Q: The target is a 2'-5' RNA ligase family protein from Nocardia: MPNSKNAAATDGAAVPNQLRNHWTKPLGLVGYYWFLTFEDSAPLRSAVGECHSRLAFSQYDPTPLESLHLTVGRIGKSGELSPERIHATQAGARRELGEMNPFELTIGALRRVPAALILDVKSAGNIDKLRAKLGAGTTVAVSESDAPPLRHPPHVTVAYSNSDGIAPLEVDEAVAKVNRRLRMVRVQVSEVSMVMLHRRRAMYSWDLLERIPLGRSI

The starting design is a 67-residue minibinder: MPGLTPAEERELRRALRKALREEYGEAAASDANIDAILADIEIVFEDEEKYYLKNSRGEEYEVEIED

The predicted pose of the binder on its target:
């Protein structure tokens, strides 16, 4: 019998390391986002491929290499933005990011979180700065927004959990073994992508709407 | 730094209220109950779809962010 009713999602399951199914929402349009994408980073794609080969558990859906991304911020809900709002958002972003220098990410340190295996990202505060600049551009383009600031830690998901239950100890053991071999990957950030994100079966995909460069130099 | 910004707290309250109402009914979605829950939790992880939470007893759960 559950002993507490103050838990929102699961009541009274005293399992310290629960595994959560990530794929609980309907397929289709998720919303509009600012992403960093990694099509051009062979070192990151190689590191993730190594993670996939060593972490092939049935409880996880590996993120396709073409779907690797870092979420910078949310622009709007799944309803389609008007062409005018899209244009204004892009113009604001161009203005704000034109005054921000490109920067480097350091990607690595594999971790299990409730519904995913992720690589942590370090940016020396530059992701926070990027989020602030994009928020300012959006605020100028629209009057007010009830959307919360996006504060989630920067990360790249290498696999999503497809299961609920007790997380197998063998997953954590494998994560530790990967971390002993995994080298940190450096990635240059010189642009941000505006995308229309779709939830597919066991993966995300997106339509690219525009890329916005950092810095005024071309 | 640990802790919630006002905007984060507002969004988490909205998500928690919706989840409580759906799972346990309107009485569970009271401000008093939500205040008690928020005083007892930490955010373990947050992504674009969900807050992942843990209470003082170590119980882990999640609330969905609306699309």
């Amino acid at each position: 019998m559950p002993n507490s009713k103050n838990a929102a999602a699961t009541d009274g399951a005293a399992v310290p390391n629960q595994l959560r199914n990530h794929w609980t929402k309907p397929l289709g349009l998720v919303g509009y986002y600012w992403f960093l994408t990694f099509e051009d980073s062979a070192p990151l794609r190689s590191a993730v491929g190594e993670c996939h080969s060593r972490l092939a558990f049935s409880q996880y859906d590996p993120t396709p290499l073409e779907s690797l991304h870092l979420t910078v911020g949310r622009i709007g809900k799944s309803g389609e933005l008007s062409p005018e709002r899209i244009h204004a958002t892009q113009a604001g972003a161009r203005r704000e990011l034109g005054e921000m220098n490109p920067f480097e990410l350091t990607i690595g340190a594999l971790r299990r979180v409730p519904a995913a295996l992720i690589l942590d990202v370090k940016s020396a505060g530059n992701i926070d700065k990027l989020r602030a600049k994009l928020g300012a551009g959006t605020t100028v383009a629209v009057s007010e927004s009830d959307a919360p600031p996006l504060r989630h830690p920067p990360h790249v998901t290498v696999a999503y959990s497809n299961s609920d239950g007790i997380a197998p100890l063998e997953v954590d053991e494998a994560v530790a073994k990967v971390n002993r071999r995994l080298r940190m990957v450096r990635v240059q950030v010189s642009e941000v992508s505006m995308v229309m994100l779709h939830r597919r079966r066991a993966m995300y995909s997106w339509d690219l709407l525009e890329r916005i460069p950092l810095g005024r130099s071309i | 730094m640990p802790g919630l910004t006002p905007a984060e707290e507002r969004e988490l309250r909205r998500a928690l209220r919706k989840a409580l109402r759906e799972e346990y009914g309107e009485a569970a979605a009271s401000d008093a109950n939500i205040d008690a829950i928020l005083a007892d939790i930490e955010i373990v992880f947050e992504d674009e779809e969900k807050y992942y939470l843990k209470n003082s007893r170590g119980e882990e759960y999640e609330v969905e962010i609306e699309d």

Where do they meet?

A: The site spans several target strands and their surrounding loops. Binder Phe45 rests on a largely hydrophobic patch of target Val113, Ile118 and His155. Nearby, binder Glu48 hydrogen-bonds to target Thr71, and binder Glu49 pairs with target Lys25 and Arg199. All structures and outcomes here are computed rather than measured, with a model scoring each interface.

Q: What happens with alanine in place of Arg57, in a binder loop?

A: The variant is superior by the score and becomes the baseline. Neither residue holds a steady contact with the target, so local contacts don't explain the gain. The binder shifts, its Glu62 forming a salt bridge with target Arg20 while its Glu8 stops packing against target Arg151.

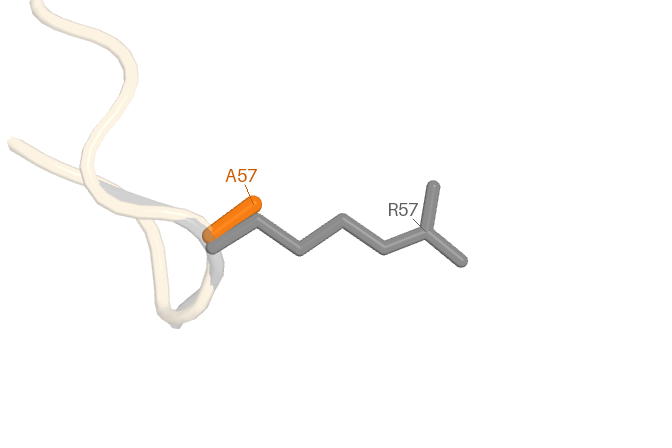
Alanine (orange) in place of binder Arg57 (gray), with the old binder laid onto the new pose; target residues, blue in close-ups, are too distant to appear here. Only one of the repeated predictions is pictured each time, with dashes for its possible hydrogen bonds; only those that persist from model to model count as bonds in the text.

Q: And proline in place of Ile65, in the binder's tail?

A: That is predicted to be severely damaging. The backbone of Ile65 hydrogen-bonds to target Lys25, whereas the variant has no reliable placement. Proline lacks an amide hydrogen and restricts the backbone, either of which could disrupt that bond.

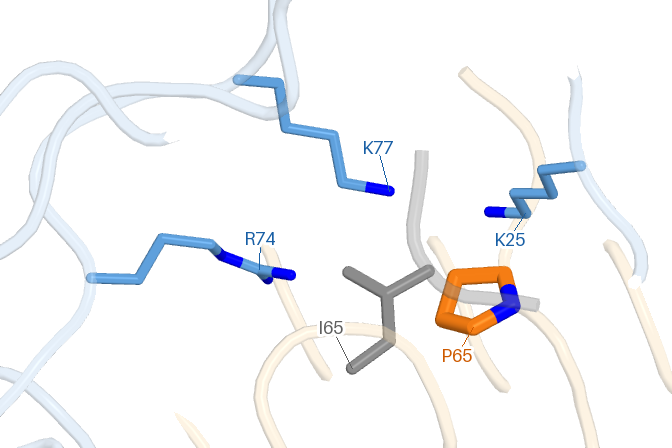
Proline in place of binder Ile65, with target Lys25, Arg74 and Lys77.

Q: What about asparagine in place of Lys50, on the binder's second strand?

A: It is expected to hurt, so lysine stays. Lys50 hydrogen-bonds to target Thr24 and the backbone of target Asn21 and His22. Asparagine keeps no steady contact, probably because it is too short, and the shifted binder also loses the salt bridge from its Glu66 to target Lys77.

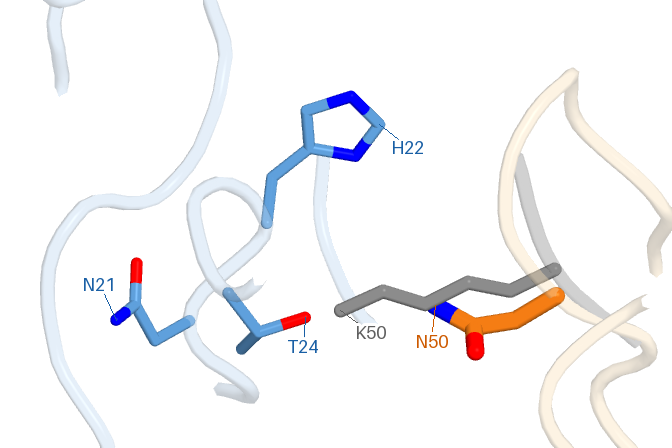
Asparagine in place of binder Lys50, with target Asn21, His22 and Thr24.

Q: How does glutamine in place of Glu64 fare, on the third strand?

A: It is far inferior by the score. Glu64 hydrogen-bonds to target Thr24 and lies against target Lys25; with glutamine, the complex becomes uncertain. The two side chains are similar in shape, which suggests that the negative charge matters beside that lysine.

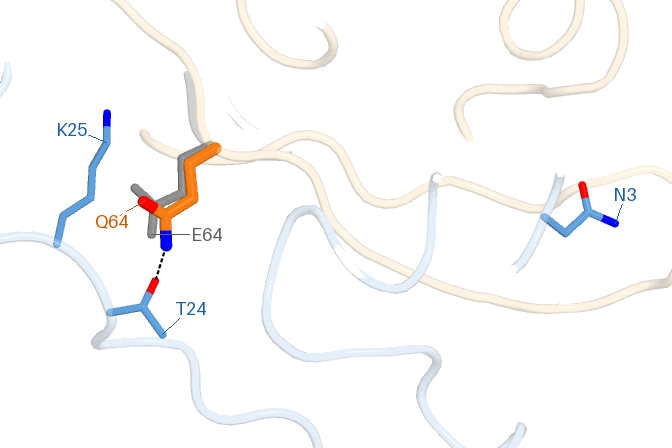
Glutamine in place of binder Glu64, with target Asn3, Thr24 and Lys25.

Q: This round puts leucine in place of Phe45, on the first strand. What follows?

A: The change is predicted to be advantageous and is carried forward. Leucine touches the same target residues as phenylalanine: Val113, Ile118, Pro153 and His155. A smaller hydrophobic side chain may let the binder settle more comfortably. As it shifts, binder Glu8 gains a hydrogen bond to target His152, although binder Glu49 loses its salt bridges.

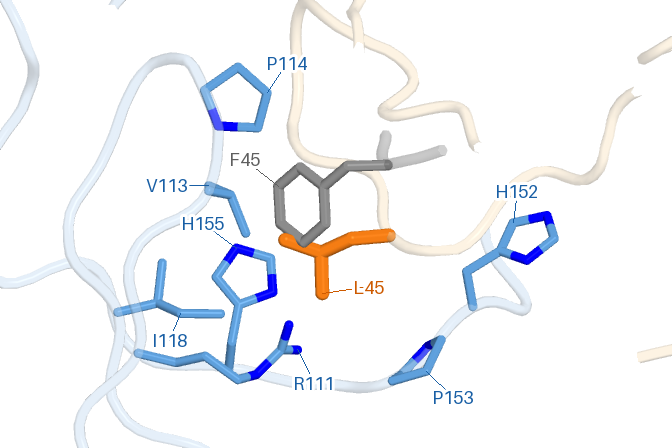
Leucine in place of binder Phe45, with target Val113, Ile118, Pro153 and His155.

Q: What of glutamate in place of Asn55, on the second strand?

A: The prediction is strongly deleterious, with no dependable binding arrangement. Asn55 has no steady target contact to lose, so the contacts leave this unexplained.

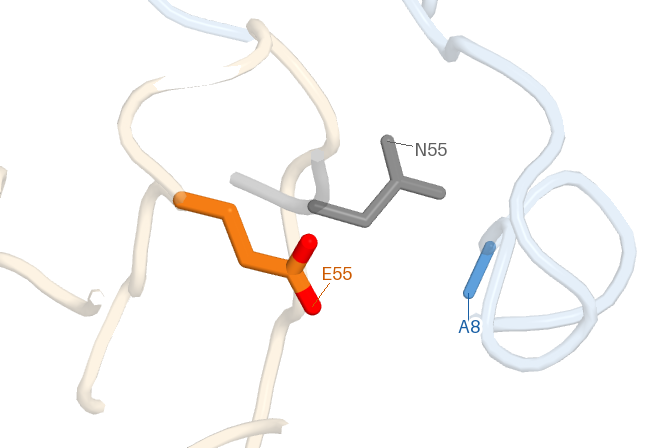
Glutamate in place of binder Asn55, with target Ala8.

Q: And aspartate in place of Glu48, in the loop after the first strand?

A: That is expected to hurt badly. Glu48 fits against target Tyr33, Thr71 and Leu197 and hydrogen-bonds to target His69 and Thr71. The variant cannot be placed with confidence. Aspartate keeps the charge but is one carbon shorter, so reach appears to matter here.

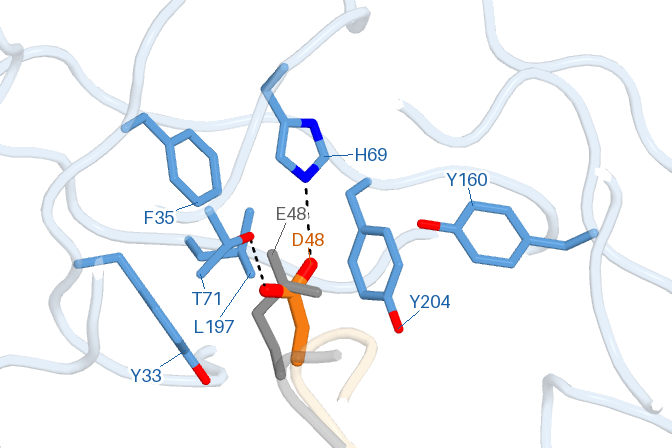
Aspartate in place of binder Glu48, with target Tyr33, His69, Thr71 and Leu197.

Q: Next door, what does tryptophan in place of Glu49 do?

A: By the score, it is much inferior to the baseline. Glu49 lies against target Val30 and Tyr204, hydrogen-bonding to the latter. With tryptophan, no convincing complex emerges. A bulky ring may be a poor substitute for a flexible hydrogen-bond acceptor.

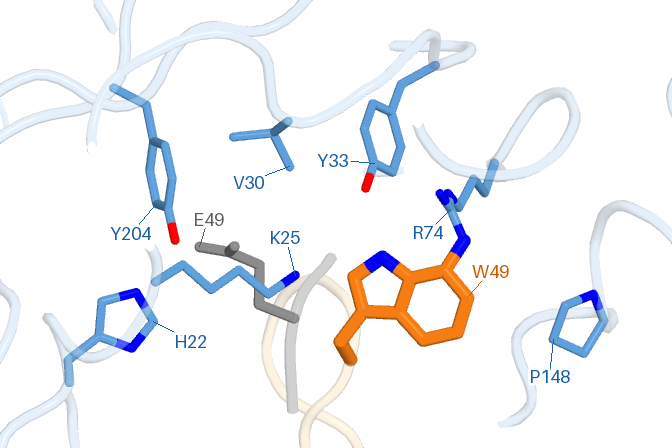
Tryptophan in place of binder Glu49, with target Lys25, Val30, Tyr33 and Tyr204.

Q: Suppose the third strand takes both phenylalanine in place of Glu59 and tyrosine in place of Glu62?

A: Together they are predicted to be beneficial, and both join the baseline. Glu59 has no steady partner, while phenylalanine meets the hydrophobic target Val15. Tyrosine keeps Glu62's contact with target Arg20, adds target Ala115 and hydrogen-bonds to the backbone of target Asn21. Binder Glu49 also regains its salt bridges. This round alone cannot divide the credit.

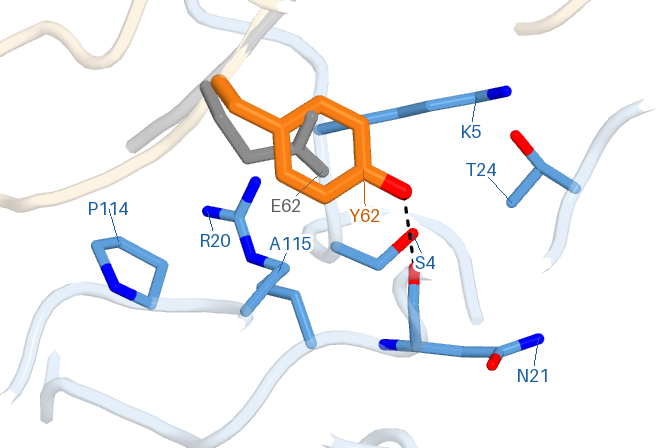
Tyrosine in place of binder Glu62, with target Arg20, Asn21 and Ala115.

Q: What about histidine in place of Glu23, in the first helix?

A: It is expected to help, and it is kept. Glu23 only grazes target Pro2, whereas histidine rests against target Pro16, plausibly a favorable meeting of rings. The binder shifts, bringing its Leu20 onto target Val15 and its Tyr24 onto target Ala14, while its N-terminal end gives up contacts with target Pro148 and Arg151.

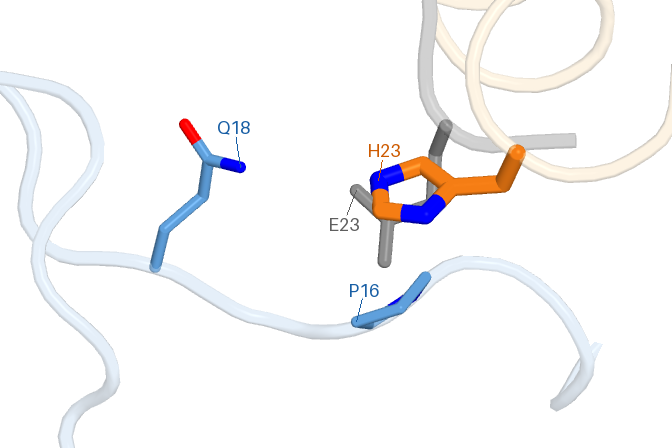
Histidine in place of binder Glu23, with target Pro16 and Gln18 and the old binder laid onto the new pose.

Q: What happens with glutamate in place of Phe59, restoring the starting residue?

A: The reversal is predicted to be highly damaging, so phenylalanine stays. Glutamate loses the contact with target Val15, and the binder moves, pulling its Leu20 and His23 off target Val15 and Pro16. This isolates Phe59 as important in the current baseline, probably as a hydrophobic anchor for that target loop.

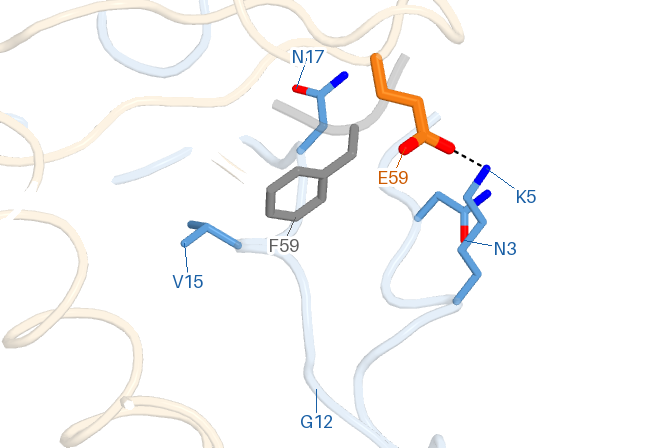
Glutamate in place of binder Phe59, with target Gly12, Val15 and Asn17.

Q: How about leucine in place of Tyr24 together with isoleucine in place of Glu49?

A: The pair is far inferior by the score and leaves the binder's position unresolved. In the baseline, Tyr24 on the first helix hydrogen-bonds to the backbone of target Ala14, while Glu49 bonds to target Tyr204 and forms a salt bridge with target Arg199. Hydrocarbon side chains can supply none of these bonds, but either change could be responsible.

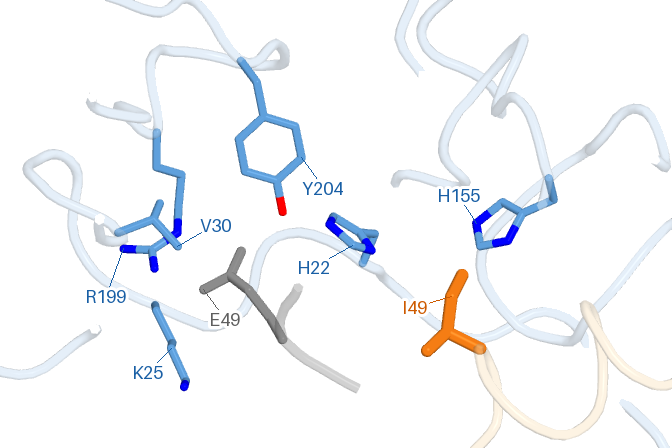
Isoleucine in place of binder Glu49, laid onto the earlier design's pose, with target Val30, Arg199 and Tyr204.

Q: And arginine in place of Ala57, as in the starting loop?

A: That is predicted to be neutral, and the baseline keeps alanine. Unlike alanine, arginine now touches target Asp11 and Gly12, but binder Glu66 loses its backbone hydrogen bond to target Lys77. Alanine's earlier advantage seems to depend on the surrounding design.

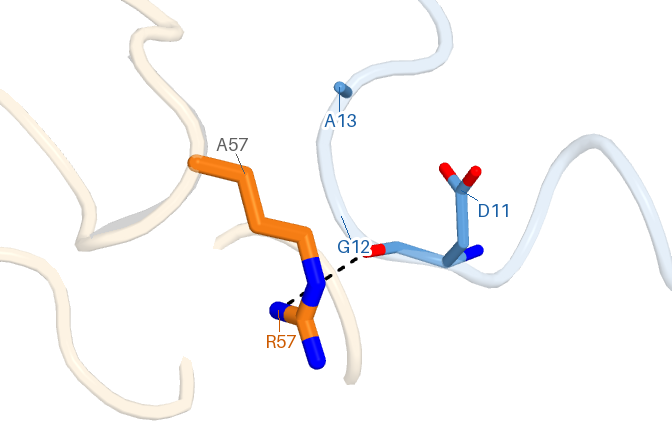
Arginine in place of binder Ala57, with target Asp11, Gly12 and Ala13.

Q: What does glutamine in place of Tyr61 do on the third strand?

A: It is expected to hurt greatly. Tyr61 lies against target Arg20, and the variant finds no reliable docking position. An aromatic ring offers arginine a broad surface that glutamine probably cannot match.

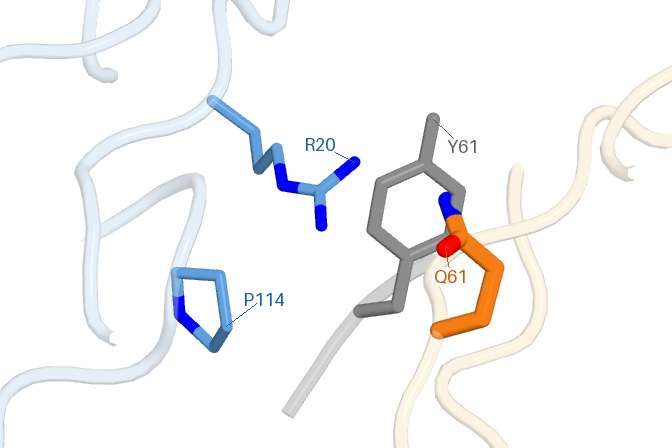
Glutamine in place of binder Tyr61, with target Arg20 and Pro114.

Q: On the first strand, how does tyrosine in place of Leu45 fare?

A: The change is predicted to be severely deleterious. Leucine nestles among target Val113, Ile118, Pro153 and His155, while tyrosine gives no trustworthy complex. Since phenylalanine also occupies this patch in earlier designs, the hydroxyl is a likely culprit, adding length and polarity where space may be tight.

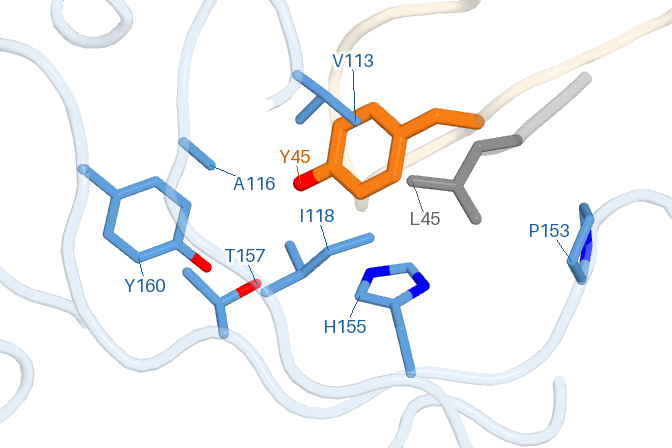
Tyrosine in place of binder Leu45, with target Val113, Ile118, Pro153 and His155.

Q: What about glutamate in place of Tyr24, combined with proline in place of Gly58?

A: This variant is much inferior by the score, and its placement is uncertain. In the baseline, Tyr24 holds target Ala14, and the backbone of Gly58, on the third strand, hydrogen-bonds to target Asn17. Glutamate removes the ring and proline may distort the strand, but their effects cannot be separated.

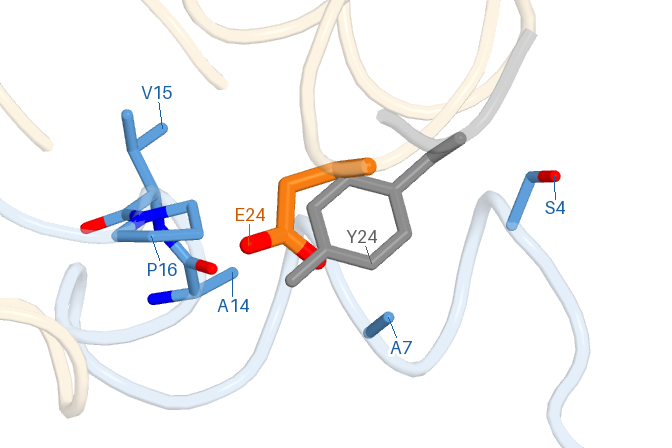
Glutamate in place of binder Tyr24, laid onto the earlier design's pose, with target Ala14, Val15 and Pro16.

Q: And tyrosine in place of Asp47, in the loop after the first strand?

A: It is predicted to be very damaging, leaving no well-defined complex. Asp47 hydrogen-bonds to target Arg74 through its own backbone, so that contact doesn't directly explain the loss. Aspartate often stabilizes turns and may help position binder Glu48 and Glu49.

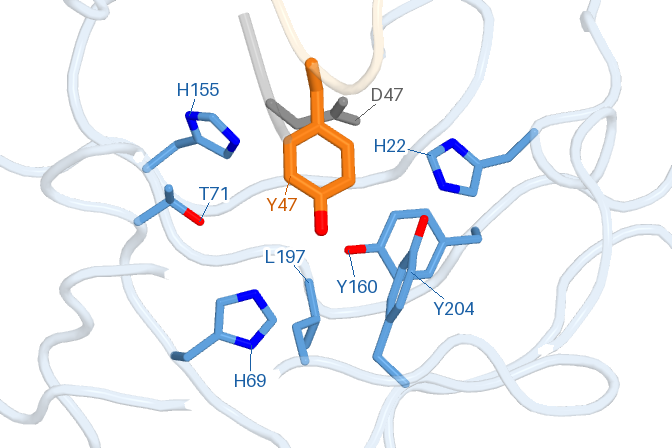
Tyrosine in place of binder Asp47, with target His69, Thr71, His155 and Tyr204.

Q: Which design is best overall?

A: The one carrying His23, Leu45, Ala57, Phe59 and Tyr62. It is far superior to the start by the score, and its interface is predicted with confidence.

Its sequence is: MPGLTPAEERELRRALRKALREHYGEAAASDANIDAILADIEIVLEDEEKYYLKNSAGFEYYVEIED

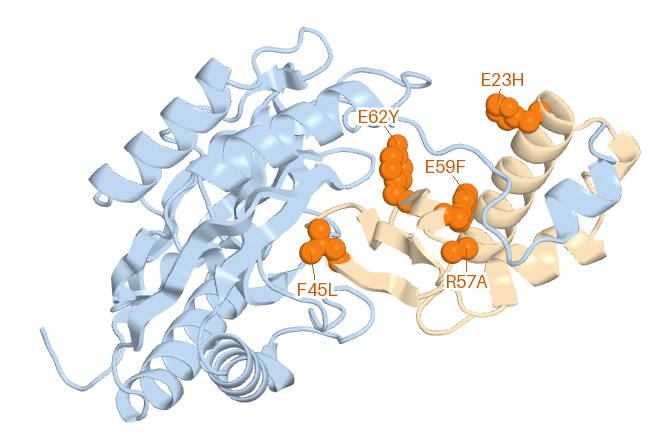
The whole final complex, with the target pale blue, the binder pale orange and side chains that differ from the start as orange spheres.

Q: So what does this target want from a binder?

A: The predictions favor a compact hydrophobic side chain at binder position 45, facing target Val113 and Ile118, with leucine ahead of phenylalanine. They also favor rings along the target's N-terminal loop: binder Phe59 on target Val15, binder His23 on target Pro16 and binder Tyr61 on target Arg20. Binder Tyr24 and Tyr62 fit that pattern, though neither is changed alone.

Among the binder's polar contacts, they favor reach and charge: glutamate at 48 for target His69 and Thr71, glutamate at 49 for target Arg199 and Tyr204, lysine at 50 for the backbone of target His22, and glutamate at 64 for target Thr24.

They argue against shortening binder residues 48 or 50, neutralizing 64, or placing tyrosine at 45 or 47, tryptophan at 49, glutamate at 55 or 59, glutamine at 61 or proline at 65.